Designing a minibinder against an Amycolatopsis GYD domain-containing protein

Our target is a GYD domain-containing protein from Amycolatopsis: MAMRLQLVAGVEVLEEWADSATQAERNVLYEALFAIGDGSVFLIYDVFGDPEDISNFIILVKADLMVKIRVQRAESAFEILYVGTLDDDASAAIPEIAAEVEVDIDEA

We start from this minibinder: NLPPPTEEEKEEYFQIGLKMLREIAAENGVDPSPEEIKDAMDPVRELIDRVNVSRPHMIMKIYNLVRFNVALMLP

Predicted structure:
């Protein structure tokens, strides 16, 4: 099944970020949002689940640009929670998520 | 520059993903039907077939994709 998701909330978060973004940054971010919508996001980008909330995901669009989303249960939809650079908390969380997966790999 | 995975390695990845799906679904109170399992695992197969990365990186991608698919099953 294609993982097609509709954007249903958080456009204002995107617009606030876009006001100060370059055109190149906007284009790259919009391509990532399209990939979420058409189901190709996992093929193109690294996506990381939030260990504290199963519905929240971080898409690493490029080295210093991320999108955080919440998926809407059973409605095939998503909400934008954050767009911007990796901050100190986000940068620390990604390695912690990767380490947790590595423990699961060793047990398998 | 990595050699592509063999068909045996791809099947191993698929079975790792299927195990993850069952475990993560159970942890979240989800009992997926056979059709829901197929729907969740079809994108995993596509990922395995189309993406060529190291074994740890592929397992990380599979984990996060399976987790995403379980999130879409929640009531």
């Amino acid at each position: 099944m294609a993982m097609r998701l509709q954007l249903v909330a958080g456009v204002e978060v995107l617009e606030e970020w876009a006001d100060s973004a370059t055109q190149a940054e906007r284009n790259v971010l919009y391509e990532a949002l399209f990939a979420i919508g058409d189901g190709s996001v996992f093929l193109i980008y690294d996506v990381f689940g939030d260990p504290e909330d199963i519905s929240n995901f971080i898409i690493l669009v490029k080295a210093d640009l991320m999108v955080k989303i919440r998926v809407q249960r059973a409605e095939s939809a998503f909400e934008i929670l954050y767009v911007g650079t990796l901050d100190d908390d986000a940068s620390a969380a990604i390695p912690e998520i990767a380490a947790e997966v590595e423990v699961d790999i060793d047990e398998a | 520059n990595l050699p592509p995975p063999t068909e045996e390695e791809k099947e191993e990845y698929f079975q790792i993903g299927l195990k993850m799906l069952r475990e993560i679904a159970a942890e979240n109170g989800v009992d997926p039907s056979p059709e829901e399992i197929k729907d969740a695992m079809d994108p995993v197969r596509e990922l395995i077939d189309r993406v060529n990365v190291s074994r740890p990186h592929m397992i990380m991608k599979i984990y996060n994709l399976v987790r995403f698919n379980v999130a879409l099953m929640l009531p």

Every structure and every effect of a swap you meet here comes from a predictive model, and none is measured.

We first assess the binder with N64S and L74K, and its predicted binding is weaker than that of the start, which remains our reference. In helix 3, N64 hydrogen bonds to the backbone of target V47 and G49 and rests against V47 and F48. The shorter serine keeps only the V47 bond. In the binder's tail, lysine gives up leucine's contact with target R73, perhaps because like charges repel. Either loss could be responsible.

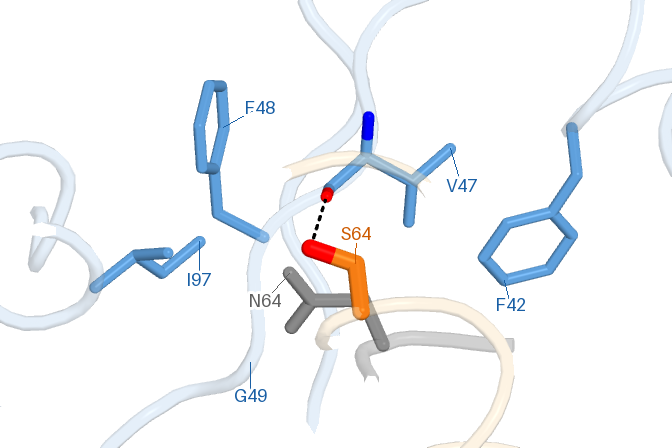
N64S beside target V47, F48 and G49, with the old side chain gray, the new one orange and target residues blue. Dashes in these pictures mark polar contacts in a single prediction; the discussion ignores those that don't recur across predictions.

Next, P43D with R67K is compared with the reference, and its predicted binding is better. Position 43, in helix 2, touches target M3 either way. In helix 3, R67 lies along target G49, D50 and I54 and bonds to the backbone of D50 and D53, whereas lysine leans on target F57. Its flexible carbon chain may suit that ring, though we can't separate the swaps. This design becomes the reference.

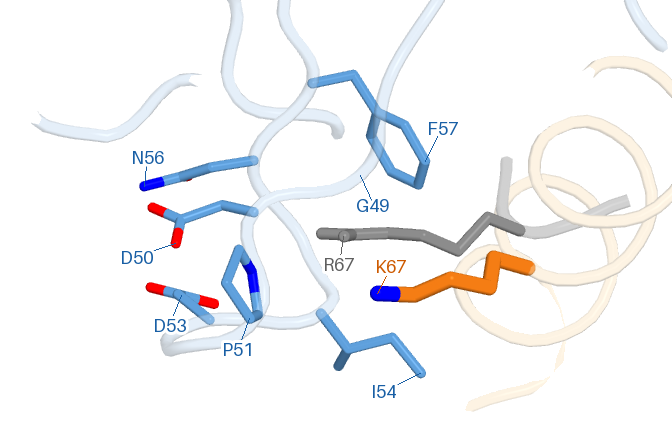
R67K among target D50, D53, I54 and F57.

With D43N and N69L, the complex is predicted to hold together more tightly than the reference. Asparagine trades aspartate's contact with target M3 for one with M1 and a hydrogen bond to the A2 backbone. In helix 3, leucine settles against target M3, which N69 only grazed. Together they seem to grip the target's N-terminus by both its backbone and its greasy methionines. We carry both forward.

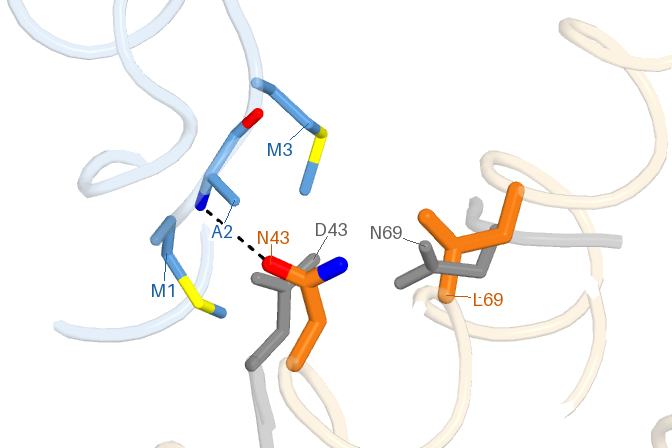
D43N and N69L beside target M1, A2 and M3.

What happens with K67F? Predicted binding goes down. The ring keeps lysine's contact with target F57 and adds G49, D50, P51 and I54, but binder V70 loses target I54 and binder L72 loses target L5. A rigid, bulky group here may unseat its neighbours, so touching more of the target need not help. We keep lysine.

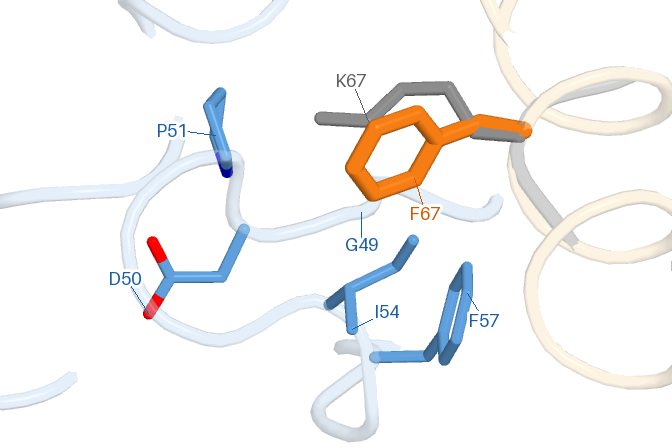
K67F near target P51, I54 and F57, with the old binder laid onto the new pose.

For V70I, the model expects binding to hold. Valine, in helix 3, rests against target I54, while isoleucine, despite its extra carbon, only brushes it. That contact apparently matters little, and the reference stands.

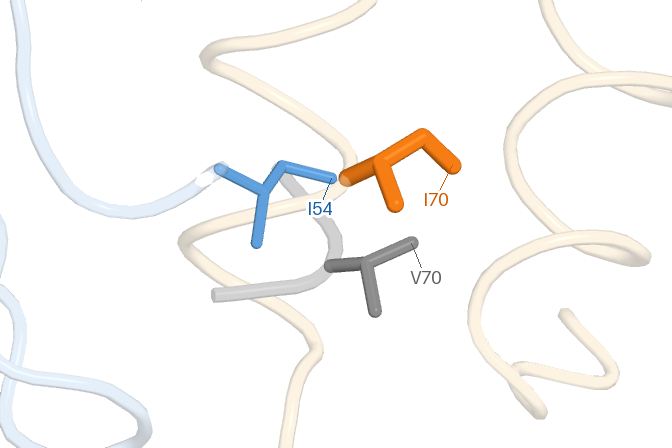
V70I next to target I54.

Now we assess N43L with M60L, and predicted binding is weaker than the reference's. Leucine at binder position 43 still touches target M1, but its side chain cannot hydrogen bond, and the link to the A2 backbone goes. In helix 3, L60 keeps methionine's contact with target F48 and adds A98, while binder L69 and V70 lose target M3 and I54. A looser hold on the N-terminus is a plausible cause, though M60L may contribute. We take neither swap.

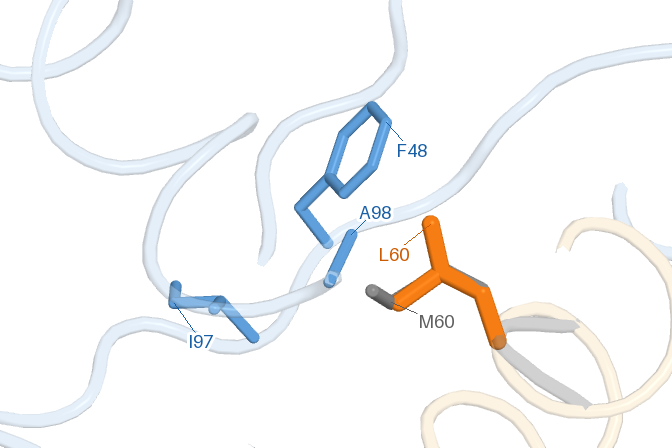
M60L near target F48 and A98, with the old binder laid onto the new pose.

Set against the reference, the design with N43D and L65K is predicted to bind worse. Aspartate loses the bond to target A2 and only skims the N-terminus. In helix 3, L65 touches target M1 and F42, and lysine retains just F42. Binder F68 and L69 also let go of target M3. Charges may be unwelcome in this greasy patch, although D43 was part of an earlier gain. Both swaps are dropped.

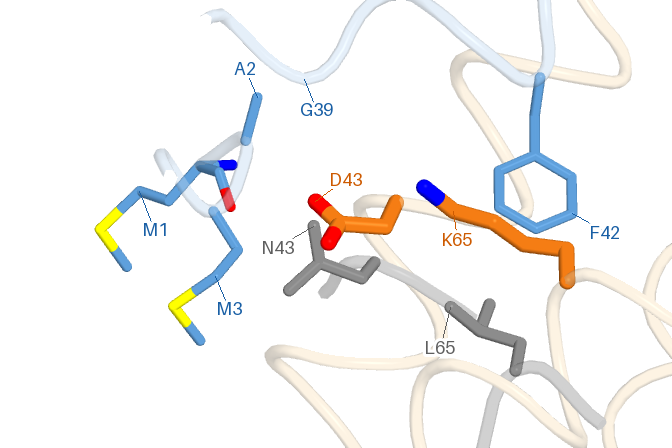
N43D and L65K with target M1, A2, M3 and F42.

The F68M design is modelled as binding more tightly than the reference. In helix 3, methionine keeps the ring's contacts with target M3, F42, F57 and V71, giving up L5. Meanwhile binder L65 gains target M3, and binder L72 gains M3 and V71. A slimmer, flexible hydrophobic side chain probably lets those neighbours close in. Here a single swap earns the credit, and we have a new reference.

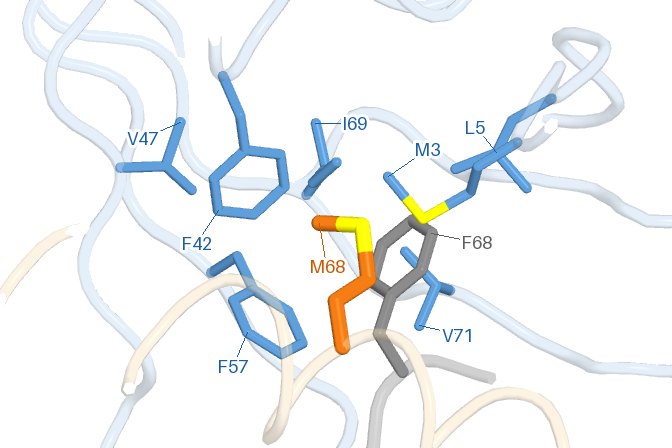
F68M among target M3, L5, F42, F57 and V71.

When we make N28E and M68F, predicted binding goes down. Position 28, in helix 1, touches target I54 either way. Phenylalanine regains target L5, but binder L65 and L72 lose the contacts they had just acquired. That mirror image points to the returning ring, with the glutamate's effect unresolved. We stay with N28 and M68.

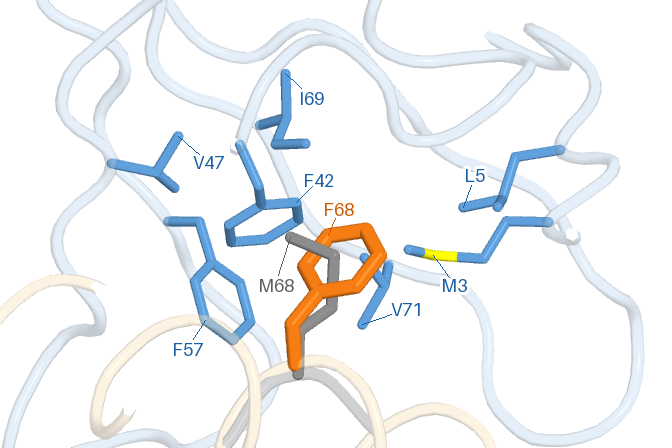
M68F among target M3, L5, F42, F57 and V71.

For H57R with L72D, both in helix 3, the model expects binding to fall. Arginine replaces histidine's hydrogen bond to target D46 with a salt bridge. L72 nestles among target M3, L5, V71 and Q72, whereas aspartate leaves them and hydrogen bonds with target A74 and S76. The new polar links probably fail to repay the lost hydrophobic burial, though arginine isn't tested alone. Neither is kept.

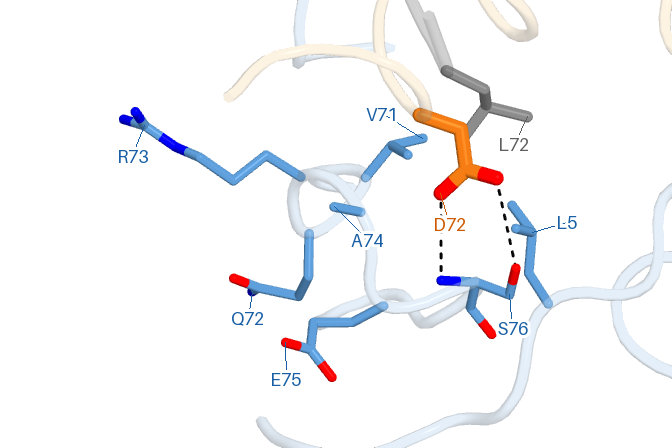
L72D near target L5, V71, A74 and S76.

It is N43Q that we assess next, and its predicted binding is on par with the reference. Asparagine here touches target M1 and bonds to the backbone of A2 and M3. Glutamine keeps the M3 bond and lies against both methionines. Either amide seems to serve, and we keep asparagine.

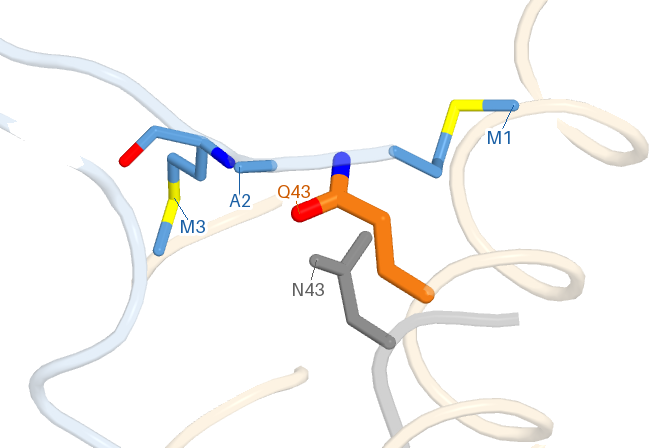
N43Q beside target M1, A2 and M3.

Compared with the reference, V51Y is judged by the model to bind worse. This binder loop position touches target L43 with either side chain, while binder L65 loses target M1. The large ring may be awkward here, but the contacts don't really explain the result. Valine stays.

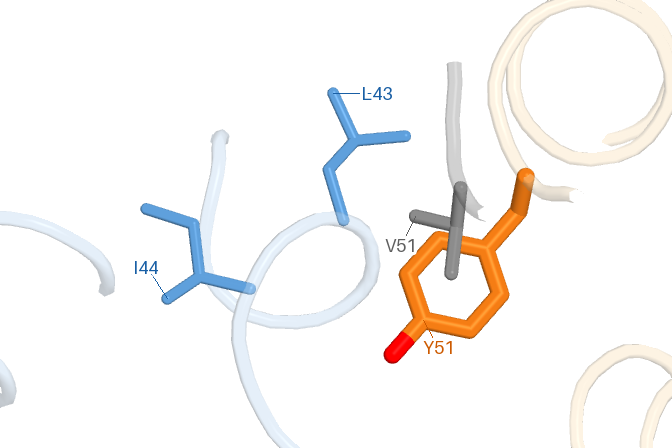
V51Y next to target L43 and I44.

With N64H and P75D, the complex is predicted to be about as tight as the reference. Histidine stays against target V47 and F48 and keeps the G49 backbone bond, losing the one to V47. At the binder's tip, aspartate forms a salt bridge with target R73, which proline scarcely reached. Gains and losses may cancel, or both may be small. The reference is unchanged.

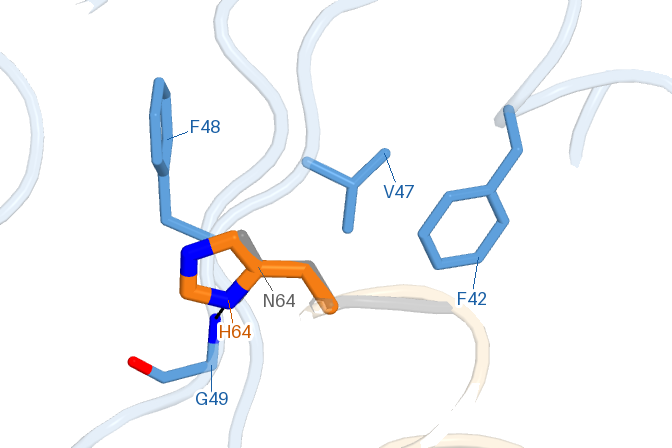
N64H near target V47, F48 and G49, with the old binder laid onto the new pose.

What do K67N and M73Y, both in helix 3, do to predicted binding? It goes down. Asparagine still touches target F57, but position 73 loses its backbone hydrogen bond to target R73, and tyrosine finds no lasting partner. Binder N28, N43 and A71 also lose contact with target I54, M1 and F57, respectively. That suggests a wider shift, which we can't pin on either swap, and both are left behind.

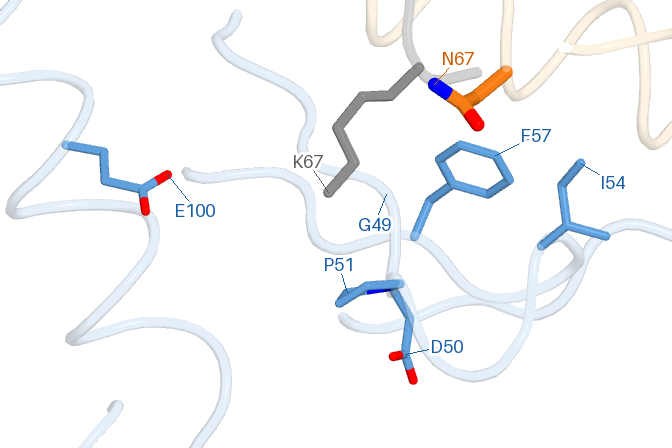
K67N among target D50, I54 and F57.

For K19E with N64Q, the model expects binding to hold. K19, in helix 1, only brushes target A108, and glutamate has no regular partner. Glutamine behaves much as histidine did, staying against target V47 and F48 and bonding only to the G49 backbone. So the V47 bond looks dispensable when the rest survives. We keep the reference.

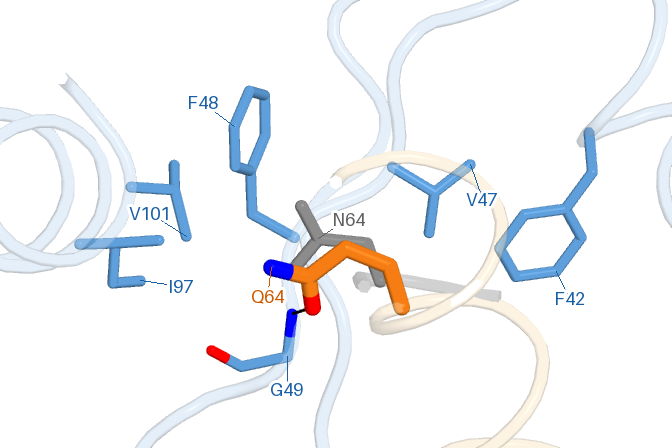
N64Q beside target V47, F48 and G49.

We turn to E46L, in helix 2, whose predicted binding is level with the reference. Glutamate touches target M1 and bonds to its backbone, while leucine makes only glancing contact with target M1 and L43. Binder L47 takes over from R50 against target L43, which may compensate. The swap isn't adopted.

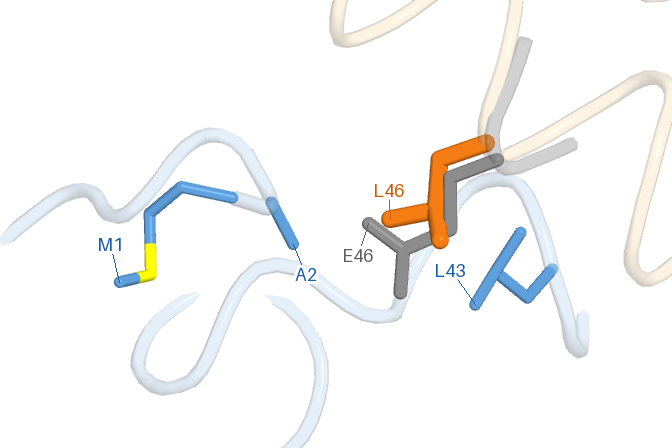
E46L near target M1, A2 and L43.

Weighed against the reference, R50Y with K67S is predicted to bind equivalently. In helix 2, tyrosine meets target L43 as arginine did, and binder L47 joins it. Serine keeps lysine's contact with target F57, although binder A71 loses its own. Neither positive charge seems essential, at least in this pairing, and the reference stands.

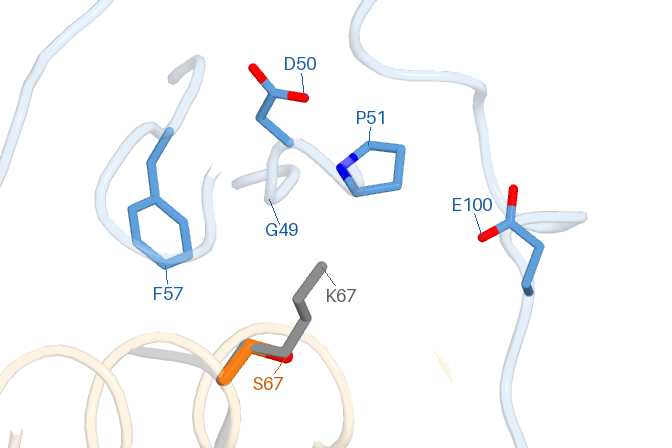
K67S near target G49, D50 and F57.

The V51L design is predicted to bind about as tightly as the reference. Leucine preserves the loop's contact with target L43, while binder L47 gains target F42 and binder N43 loses target M1. This position appears to accept a modestly larger aliphatic group more readily than tyrosine. We retain valine.

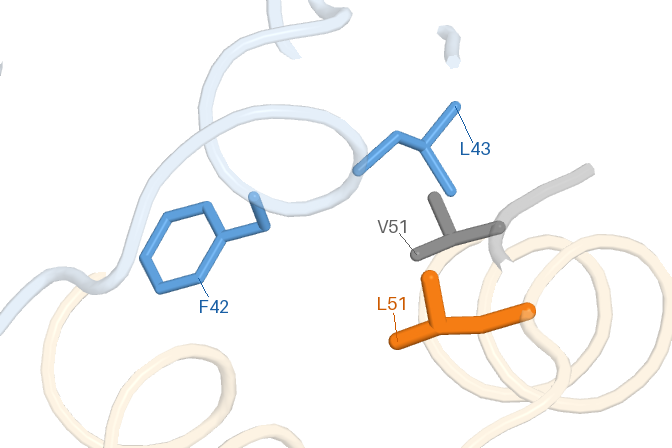
V51L beside target F42 and L43.

Our best design is therefore the one reached with F68M. It differs from the start by P43N, R67K, F68M and N69L, and is predicted to bind far better, through a confidently modelled interface.

Here is its sequence: NLPPPTEEEKEEYFQIGLKMLREIAAENGVDPSPEEIKDAMDNVRELIDRVNVSRPHMIMKIYNLVKMLVALMLP

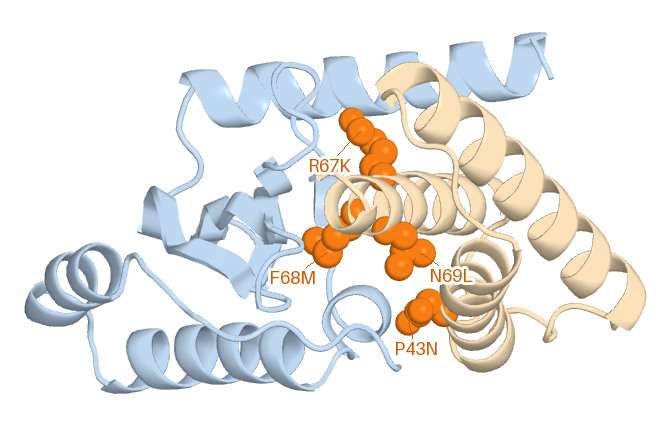
The whole final complex, with the target pale blue, the binder pale orange and side chains that differ from the start as orange spheres.

So what does this target want? The predictions favor a binder whose helix 3 presents a hydrophobic face, with L65, M68, L69 and L72 covering the patch around target M3, F42, F57 and V71. The clearest single lesson is flexible methionine over phenylalanine at 68. Earlier in that helix, H57 and K61 pair with target D46, and position 64 appears to need a polar side chain that reaches the target's G49 backbone, as asparagine, glutamine and histidine do. From helix 2, an amide at 43 is favored for bonding to the target's N-terminal backbone.

Binder positions 46, 50 and 70 tolerate the swaps tried, and 67 accommodates lysine or, alongside Y50, serine. The predictions argue against phenylalanine at 67 and tyrosine at 51. With less certainty, because those swaps came in pairs, they also discourage charges at 65, 72 and 74, leucine at 43, serine at 64, and asparagine at 67 with tyrosine at 73.